A nanobody against a bacterial zinc-finger domain

The target is a transcription factor zinc-finger domain-containing protein from a Gemmatimonadaceae bacterium, and the sequence shown may be one domain of it. Zinc fingers are small folds typically held together by a zinc ion bound to cysteine and histidine side chains. The binder is a nanobody, a single antibody domain that recognizes its target mainly through three loops, CDR1, CDR2 and CDR3. Residues in both chains are numbered sequentially along the sequences shown.

Target sequence: MKSLWSAGDLVASNCPHCRKPVQARFELRTVRMPRSRLSVPNVLVDVCAICENVLGIPSQSIPQLREAGMAK

Starting nanobody: QVQLQESGGGLVQAGGSLRLSCTTSGLTSLNYEISWFRQAPGEEREFVGAIILLTGTTDYADSVKGRFTISRDNAKNTFYLQMNSLKTEDTAVYYCAALRLEFSGSPDVLEYWGQGTQVTVSS

In silico complex, binder last:
């Protein structure tokens, strides 16, 4: 299994918006927290290659989000 | 889609403890914060505490810090609010909610709410 993902990588996934199996593409996005409005730029996420909705966030991105102040 | 159902509310004496449950379905990703809110009659809805699913970090309102704890059952889609040292001012309808993280370039910012469970703390 690949241990690190990069922008542009593809993975098979399922999209709840398209309601079918899709390819997901890894991209960098800004993540905004719902209550604090804290924005974390350059977070690697995977998006549906069809509708471009974010499907998930890989575990390699979690330390970045934690450090940016989820607990602050 | 995402559905949340609270349970475990009831009548409890001041100083007592109560554990609320929030059973979820349709959470297909960790792109959510699971939050507890409460509302007393005639008052605005008040934040109680939250857990960020991606990081496992928790946050609490100052009025409940040290008394309330959020936890998760890893085997189930269930989140708990453990309420200790309850006070009469904790009396409210408690709601759990799933608040989606917002991503640049994505059209959806969504929140989902449960129906609420009543907690009454008697003196």
């Amino acid at each position: 299994m690949k241990s690190l993902w990069s922008a542009g990588d593809l993975v098979a996934s399922n999209c709840p918006h398209c309601r079918k199996p899709v390819q997901a593409r890894f991209e960098l996005r800004t993540v905004r927290m719902p209550r604090s409005r804290l924005s974390v730029p350059n977070v690697l996420v995977d998006v549906c290659a069809i509708c471009e909705n974010v499907l998930g966030i890989p575990s390699q991105s979690i330390p970045q989000l934690r450090e940016a102040g989820m607990a602050k | 889609q995402v559905q949340l159902q609270e349970s475990g509310g009831g009548l409890v004496q001041a100083g007592g403890s109560l554990r609320l449950s929030c059973t979820t379905s349709g959470l297909t990703s960790l792109n959510y914060e699971i939050s507890w809110f409460r509302q007393a009659p005639g008052e605005e809805r008040e934040f109680v505490g939250a857990i960020i699913l991606l990081t496992g970090t928790t946050d609490y309102a100052d009025s409940v810090k040290g008394r309330f704890t959020i936890s998760r059952d890893n085997a189930k889609n269930t989140f708990y609010l453990q309420m200790n040292s309850l006070k009469t001012e904790d009396t409210a309808v408690y709601y759990c909610a799933a608040l989606r993280l917002e991503f640049s370039g994505s059209p959806d910012v969504l929140e989902y709410w449960g129906q609420g469970t009543q907690v009454t703390v008697s003196s």

The target site combines two kinds of surface. One is greasy, built from strand residues such as V31, M33, V45 and I57, the loop residue V54, and the helix residues I62 and L65. The other is basic, with R29, R32, R35 and R66 spread around it. P16, H17 and P34 lie in loops at the site, as do E52 and N53.

Structures and outcomes alike are computed, not measured: each comparison reflects how a structure prediction model scores the interface of that variant. Whether any of these nanobodies binds in reality is unknown. The starting nanobody has no reliably predicted placement on the target, so its contacts cannot be read. Each mutant below is compared with the parent, meaning the best-ranked design up to that point.

1. The first mutant carries two CDR3 substitutions, L99Q/E102Y. The first exchanges a greasy side chain for a polar one, and the second exchanges an acid for an aromatic ring. What L99 and E102 touch in the parent is unknown. The double mutant is predicted to bind worse, and the starting sequence remains the parent. The mutant has no dependable pose either, so the contacts do not explain the result or divide it between the two substitutions.

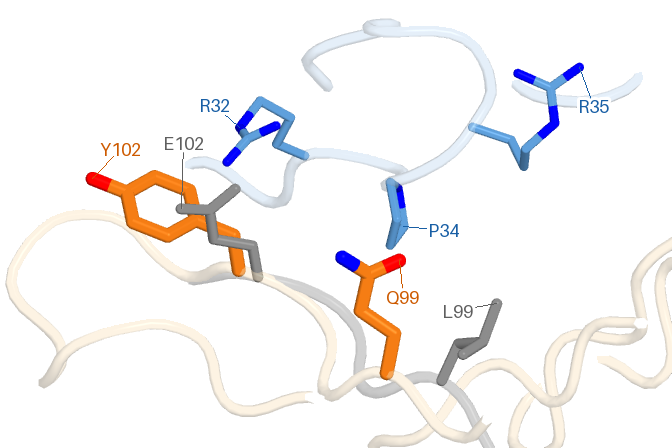
Close-up of L99Q/E102Y near target residues R32, P34 and R35, with the old side chains gray, the new ones orange and the target's residues blue. In every panel, a dashed line is a polar contact in that particular model; the description keeps to bonds found in a majority of the models.

2. L54I changes a CDR2 residue from one greasy side chain to another of the same size, branched at a different point. The parent's contacts here are again unknown. The mutant is a better predicted binder and becomes the new parent. It also has a confident pose, in which I54 rests against I57, I62 and L65 of the target. A hydrophobic side chain plausibly suits this greasy patch, although the lack of a parent pose leaves the advantage over leucine unexplained.

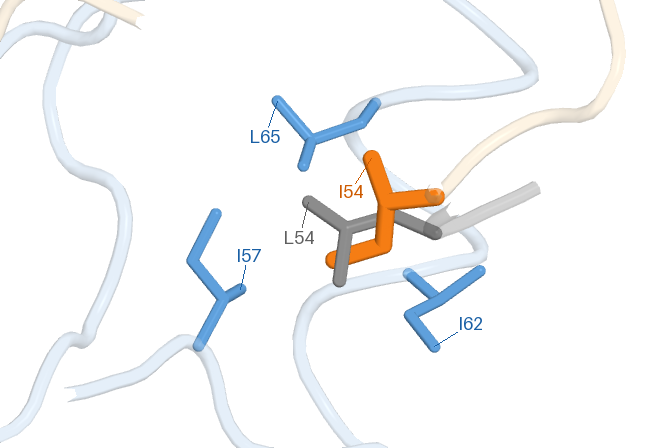
Close-up of L54I in CDR2 near target residues I57, I62 and L65.

3. F103I replaces an aromatic ring in CDR3 with a smaller, branched aliphatic side chain. In the parent, F103 sits among V31, V45, V54 and I57 of the target, an entirely hydrophobic setting. The mutant is predicted to destabilize the complex, and the parent is kept. No confident placement survives the change. Isoleucine is also greasy, so the likely loss is the size and flat shape of the ring.

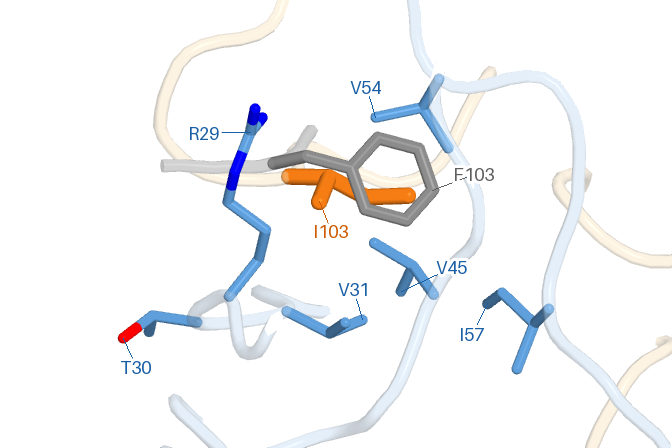
Close-up of F103I in CDR3 near target residues R29, T30, V31, V45, V54 and I57.

4. A50G/L110H pairs a CDR2 substitution that removes a methyl group with a CDR3 substitution that replaces a greasy side chain with a polar ring. In the parent, A50 has no lasting contact with the target and L110 only grazes H17. The double mutant ranks better in the prediction, and both substitutions carry forward. Neither G50 nor H110 makes a lasting contact. The changes appear elsewhere: the binder's E33 and D59 each form a salt bridge with the target's R35, and the backbone of T55 hydrogen-bonds to R66. E33 gives up its contact with P34 and its hydrogen bond to the backbone of R35. The new charge pairing may help, but which substitution brings it about is unresolved.

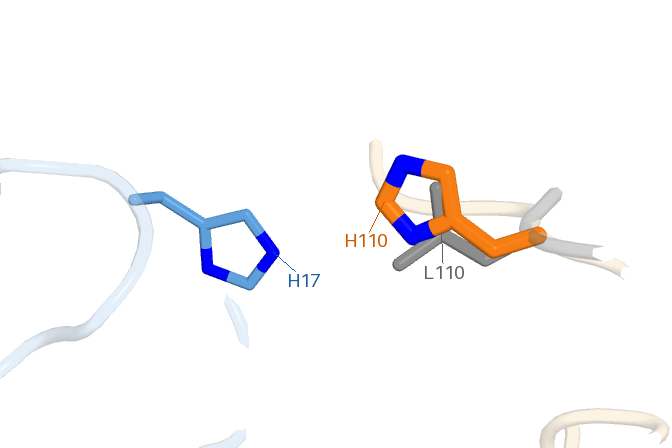
Close-up of L110H in CDR3 near target residue H17.

5. I52V/T57S trims two CDR2 side chains by one methyl group each. In the parent, I52 lies against the target's M33, while T57 has no lasting contact. The mutant is a poorer predicted binder, and the parent stands. V52 still meets M33, and S57 touches nothing steadily. Away from the edits, E33 and D59 lose their salt bridges with R35, and L101 loses its contact with P34, while E33 regains a hydrogen bond to the backbone of R35. The lost charge pairing may contribute, though neither substitution can be singled out.

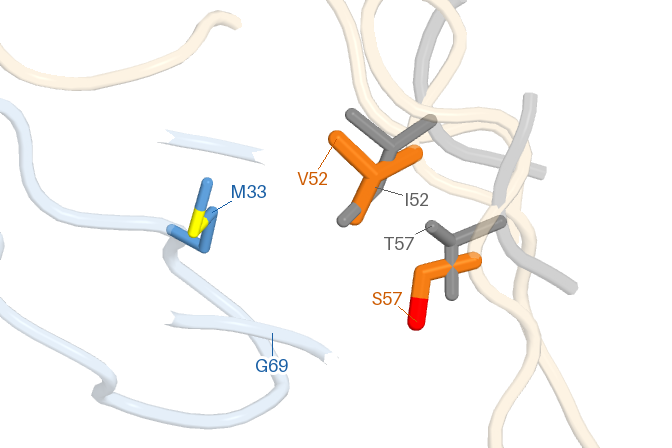
Close-up of I52V/T57S in CDR2 near target residues M33 and G69.

6. N31S/F103I joins a shortened polar side chain in CDR1 to the exchange of phenylalanine for isoleucine in CDR3. In the parent, N31 lightly brushes V54, L55, G56 and I57, and F103 occupies its pocket of V31, V45, V54 and I57. The mutant is predicted to bind far worse and is set aside. S31 retains only a faint touch on I57. I103 reaches R29, V54 and I57 but no longer meets V31 or V45. The smaller aliphatic side chain probably fills the pocket less well, though the contribution of N31S remains open.

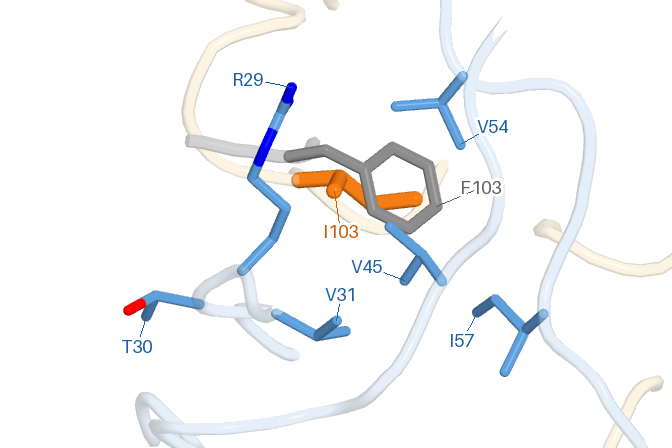
Close-up of F103I, from the N31S/F103I mutant, near target residues R29, T30, V31, V45, V54 and I57.

7. I52V/S104D combines the methyl trim at CDR2 position 52 with a new acid in CDR3. I52 lies against M33 in the parent. S104 hydrogen-bonds to R29 through its backbone and to the backbone of T30 through both backbone and side chain, and it also rests against T30. The mutant ranks worse in the prediction, so the parent is unchanged. V52 keeps M33, and D104 keeps every hydrogen bond while adding contact with R29. An acid beside an arginine might have been expected to help, so the local contacts do not explain the outcome. The salt bridge between E33 and R35 is lost, which may matter.

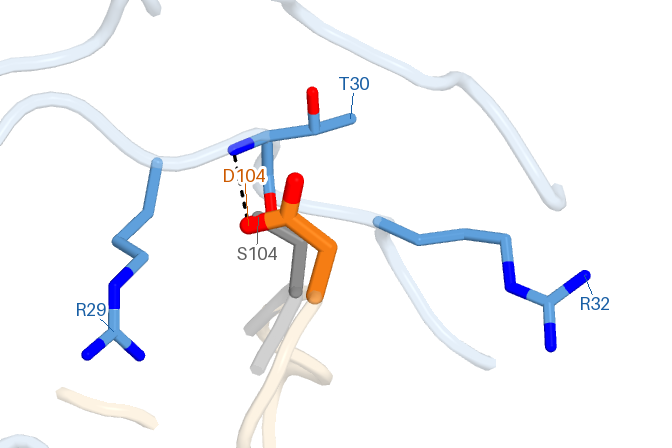
Close-up of S104D in CDR3 near target residues R29, T30 and R32.

8. H110L/E111D returns position 110 in CDR3 to its original leucine and shortens the neighboring acid by one carbon. Neither H110 nor E111 has a lasting contact in the parent. The double mutant is predicted to stabilize the complex, and both substitutions are adopted. L110 and D111 still make no steady contact themselves. Instead, T28 now meets P16, E33 meets P34, and P107 meets E52 of the target. Any benefit is therefore probably indirect, and the contacts do not show which substitution supplies it.

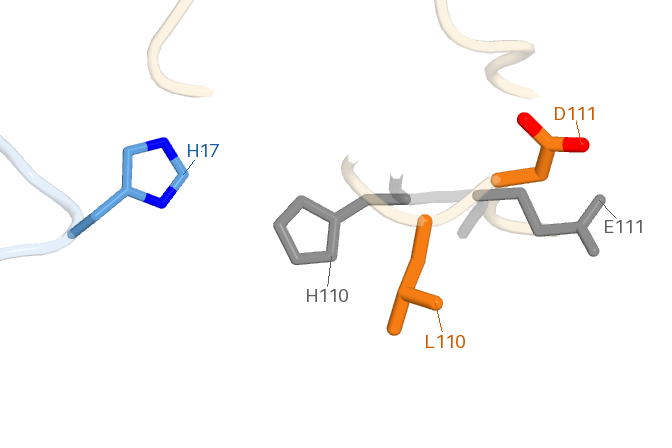
Close-up of H110L/E111D in CDR3 near target residue H17.

9. L99T puts a smaller, more polar side chain at a CDR3 position where the parent's leucine lies against P34 and R35. The mutant is predicted to destabilize the complex by a large margin, and L99 is retained. T99 still meets P34 but not R35. Other contacts go too: T28 with P16, L101 with M33, and the side-chain hydrogen bond from S106 to R29. Threonine probably offers too little greasy surface here.

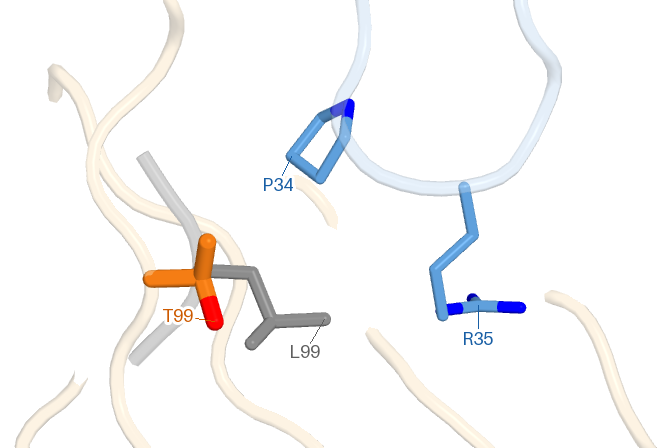
Close-up of L99T in CDR3 near target residues P34 and R35.

10. L99I tests the same CDR3 position with a side chain as large and greasy as leucine but branched closer to the backbone. The parent's L99 again spans P34 and R35. This mutant is a far poorer predicted binder, and the parent keeps its leucine. I99 holds P34 and loses R35. R100 gains a side-chain hydrogen bond to the backbone of V54, while T28, E33 and P107 lose their contacts with P16, P34 and E52. Since size and greasiness are matched, the shape of leucine probably matters as well.

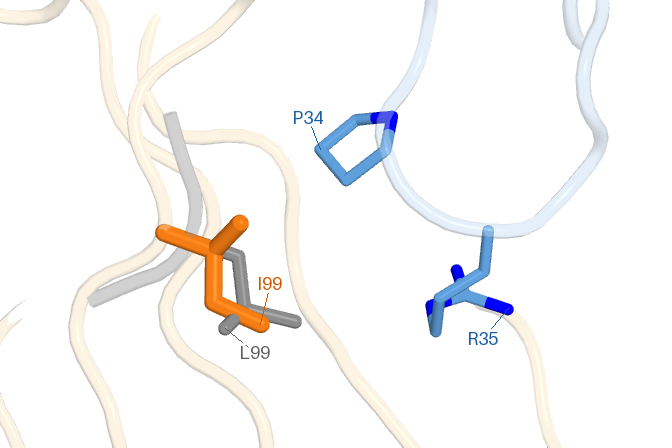
Close-up of L99I in CDR3 near target residues P34 and R35.

11. S35A/I54Y removes a hydroxyl group in CDR1 and places a large aromatic side chain in CDR2. In the parent, the binder's S35 makes only marginal contact with the target's R35, and I54 rests against I57 and I62. The mutant ranks better in the prediction and becomes the parent, with both substitutions. A35 has no lasting contact. Y54 keeps I57 and I62 and adds a side-chain hydrogen bond to the backbone of I57. Tyrosine can offer both a ring for the greasy patch and a polar group, a plausible reason for the gain, though S35A is not tested separately.

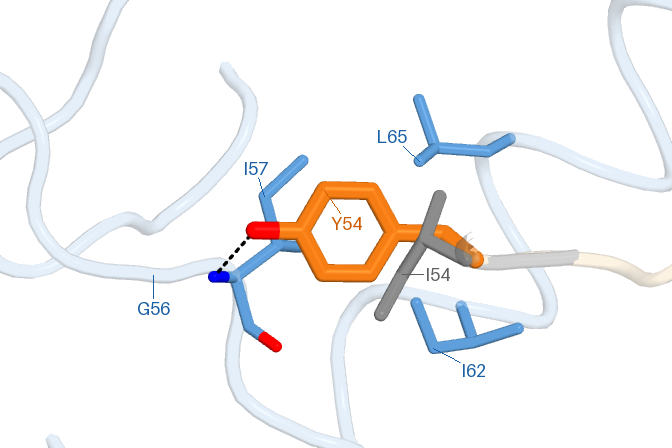
Close-up of I54Y in CDR2 near target residues G56, I57, I62 and L65.

12. E102R reverses the charge of a CDR3 side chain. In the parent, E102 lies against the target's R32 and shares a backbone-to-backbone hydrogen bond with it. The mutant is predicted to bind about as well as the parent, which is retained. R102 keeps both the hydrogen bond and the contact, despite bringing one positive charge near another, and V109 newly meets H17. The surviving backbone bond may explain why the reversal costs so little.

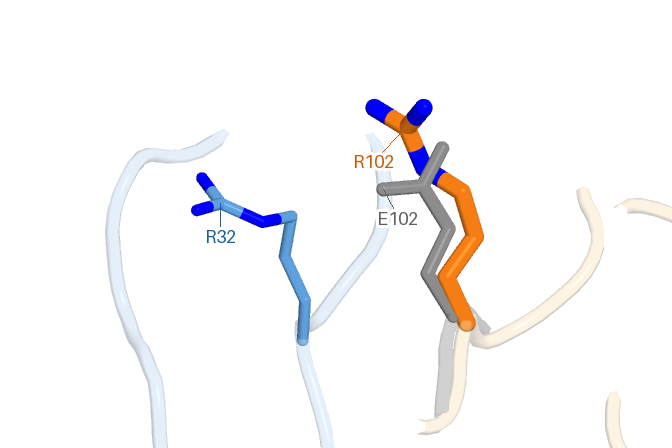
Close-up of E102R in CDR3 near target residue R32.

13. L99F/F103I enlarges one greasy CDR3 side chain and shrinks another. The parent's L99 contacts P34 and R35, and its F103 lies among V31, V45, V54 and I57. The mutant ranks far worse in the prediction, and neither substitution is kept. It has no trustworthy pose, so no new contacts can be described. The loss of the ring at 103 is a likely factor, but the effect of F99 cannot be separated from it.

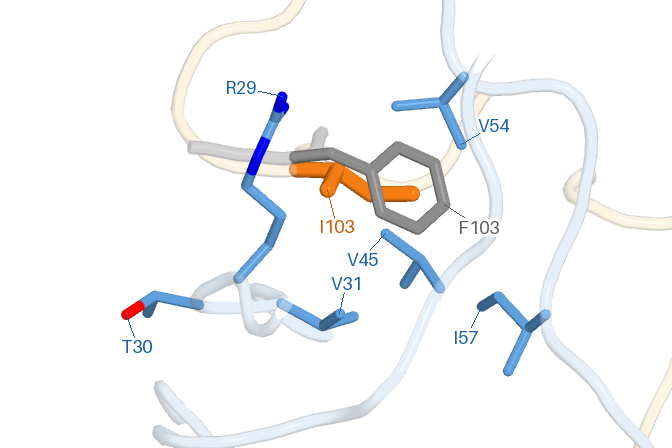
Close-up of F103I, from the L99F/F103I mutant, near target residues R29, T30, V31, V45, V54 and I57.

14. S104T adds a methyl group to a CDR3 side chain while keeping its hydroxyl. The parent's S104 has backbone hydrogen bonds to R29 and T30, a side-chain hydrogen bond to the backbone of T30, and direct contact with T30. The change leaves predicted binding essentially level, and the parent stays in place. T104 keeps the two backbone hydrogen bonds but loses the side-chain bond and the contact with T30. The backbone bonds probably matter more here than the side chain.

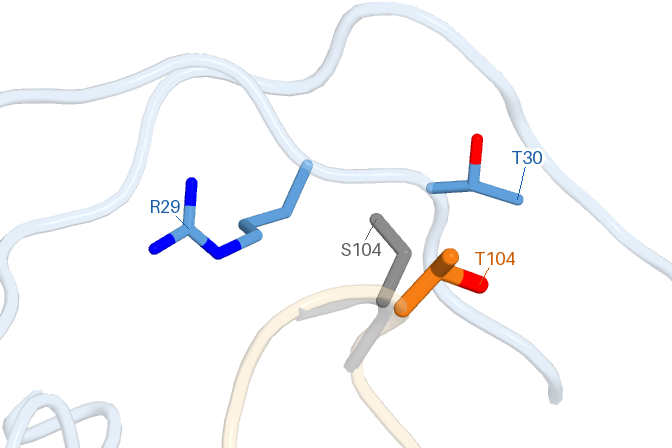
Close-up of S104T in CDR3 near target residues R29 and T30.

15. R100V/F103Y replaces a charged CDR3 side chain with a small greasy one and adds a hydroxyl group to the ring at 103. In the parent, R100 only skims P34, whereas F103 is surrounded by V31, V45, V54 and I57. The mutant is predicted to destabilize the complex strongly, and the parent remains. Its pose is not reliable enough to give contacts. A polar hydroxyl may be unwelcome among those hydrophobic residues, although R100V could also contribute.

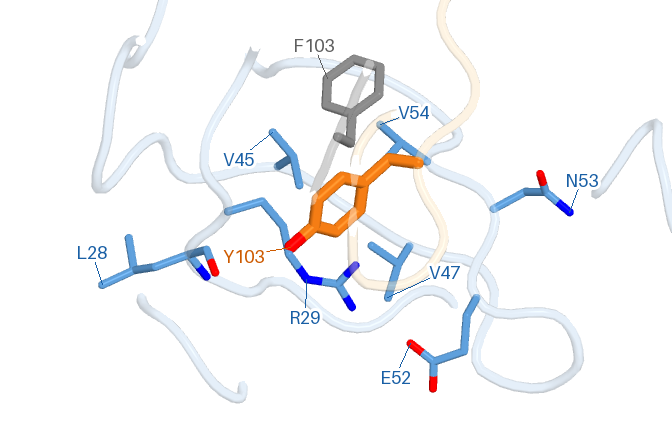
Close-up of F103Y, laid onto the earlier design's pose, near target residues L28, R29, V45, V47, E52, N53 and V54.

16. N31I/Y54R makes a polar CDR1 residue greasy and turns an aromatic CDR2 residue into a charged one. The parent's N31 forms a side-chain hydrogen bond to the backbone of V54, and Y54 bonds likewise to the backbone of I57 while resting against I57 and I62. The mutant is a far poorer predicted binder, and neither substitution is carried forward. I31 has no lasting contact, and R54 keeps only I62. L30 gains V54, G56 and I57, but E33 loses its contact with P34 and R35, and T55 loses L65. The loss of both side-chain hydrogen bonds may contribute, with the two substitutions' shares unknown.

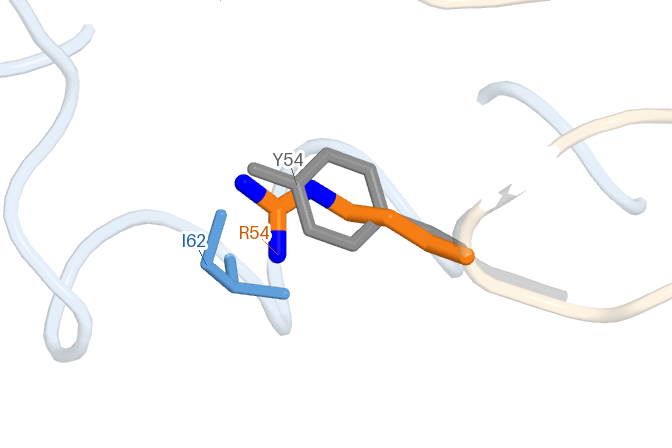
Close-up of Y54R in CDR2 near target residue I62, with the old binder laid onto the new pose.

The best-ranked design overall is the S35A/I54Y mutant. Relative to the starting nanobody it carries S35A, A50G, L54Y and E111D, with leucine back at 110. It is predicted to bind far better than the start, through a confidently modelled interface.

Final nanobody: QVQLQESGGGLVQAGGSLRLSCTTSGLTSLNYEIAWFRQAPGEEREFVGGIILYTGTTDYADSVKGRFTISRDNAKNTFYLQMNSLKTEDTAVYYCAALRLEFSGSPDVLDYWGQGTQVTVSS

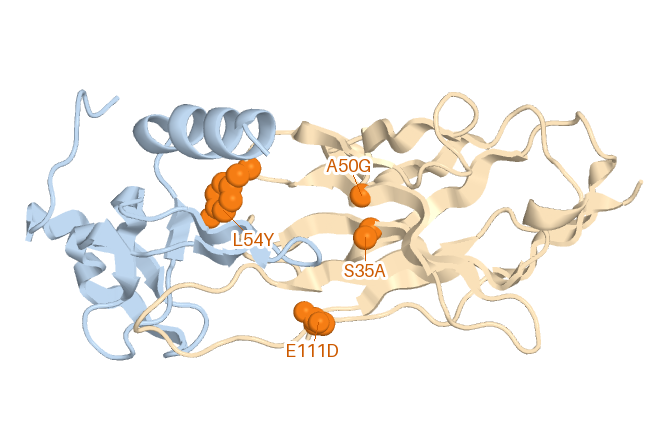
The whole final complex, with the target pale blue, the binder pale orange, and the side chains that differ from the start as orange spheres.

What this target wants, as far as the predictions show, is a greasy anchor with polar and charged contacts around it. The clearest requirement is phenylalanine at 103, set among V31, V45, V54 and I57. Isoleucine fares worse there alone and in pairs, and tyrosine fares far worse alongside R100V. Leucine at 99 is nearly as firm, because threonine and isoleucine each cost a great deal on their own. Glutamine and phenylalanine at 99 appear only in losing pairs, so their own effects are less certain.

At 54, the predictions favor a side chain that covers I57 and I62. Isoleucine improves on leucine by itself, and tyrosine ranks better still, though it arrives with S35A. Arginine there belongs to a pair that does far worse. Asparagine at 31 offers a hydrogen bond to the backbone of V54, but its replacements are tested only in company.

The basic side of the site calls for acids. In the final model, E33 and D59 both form salt bridges with R35, which makes them sensible to keep, although neither is varied directly. Positions 102 and 104 look more forgiving: E102R and S104T each leave the prediction about level, perhaps because backbone hydrogen bonds to R32, R29 and T30 persist. That tolerance may have limits, since E102Y and S104D both occur in losing pairs.

The predictions therefore advise against shrinking or adding polarity to the side chain at 103, reshaping the one at 99, or placing a charge at 54. The value of A50G, S35A and E111D remains uncertain, because each arrives with a partner and none makes a lasting contact of its own.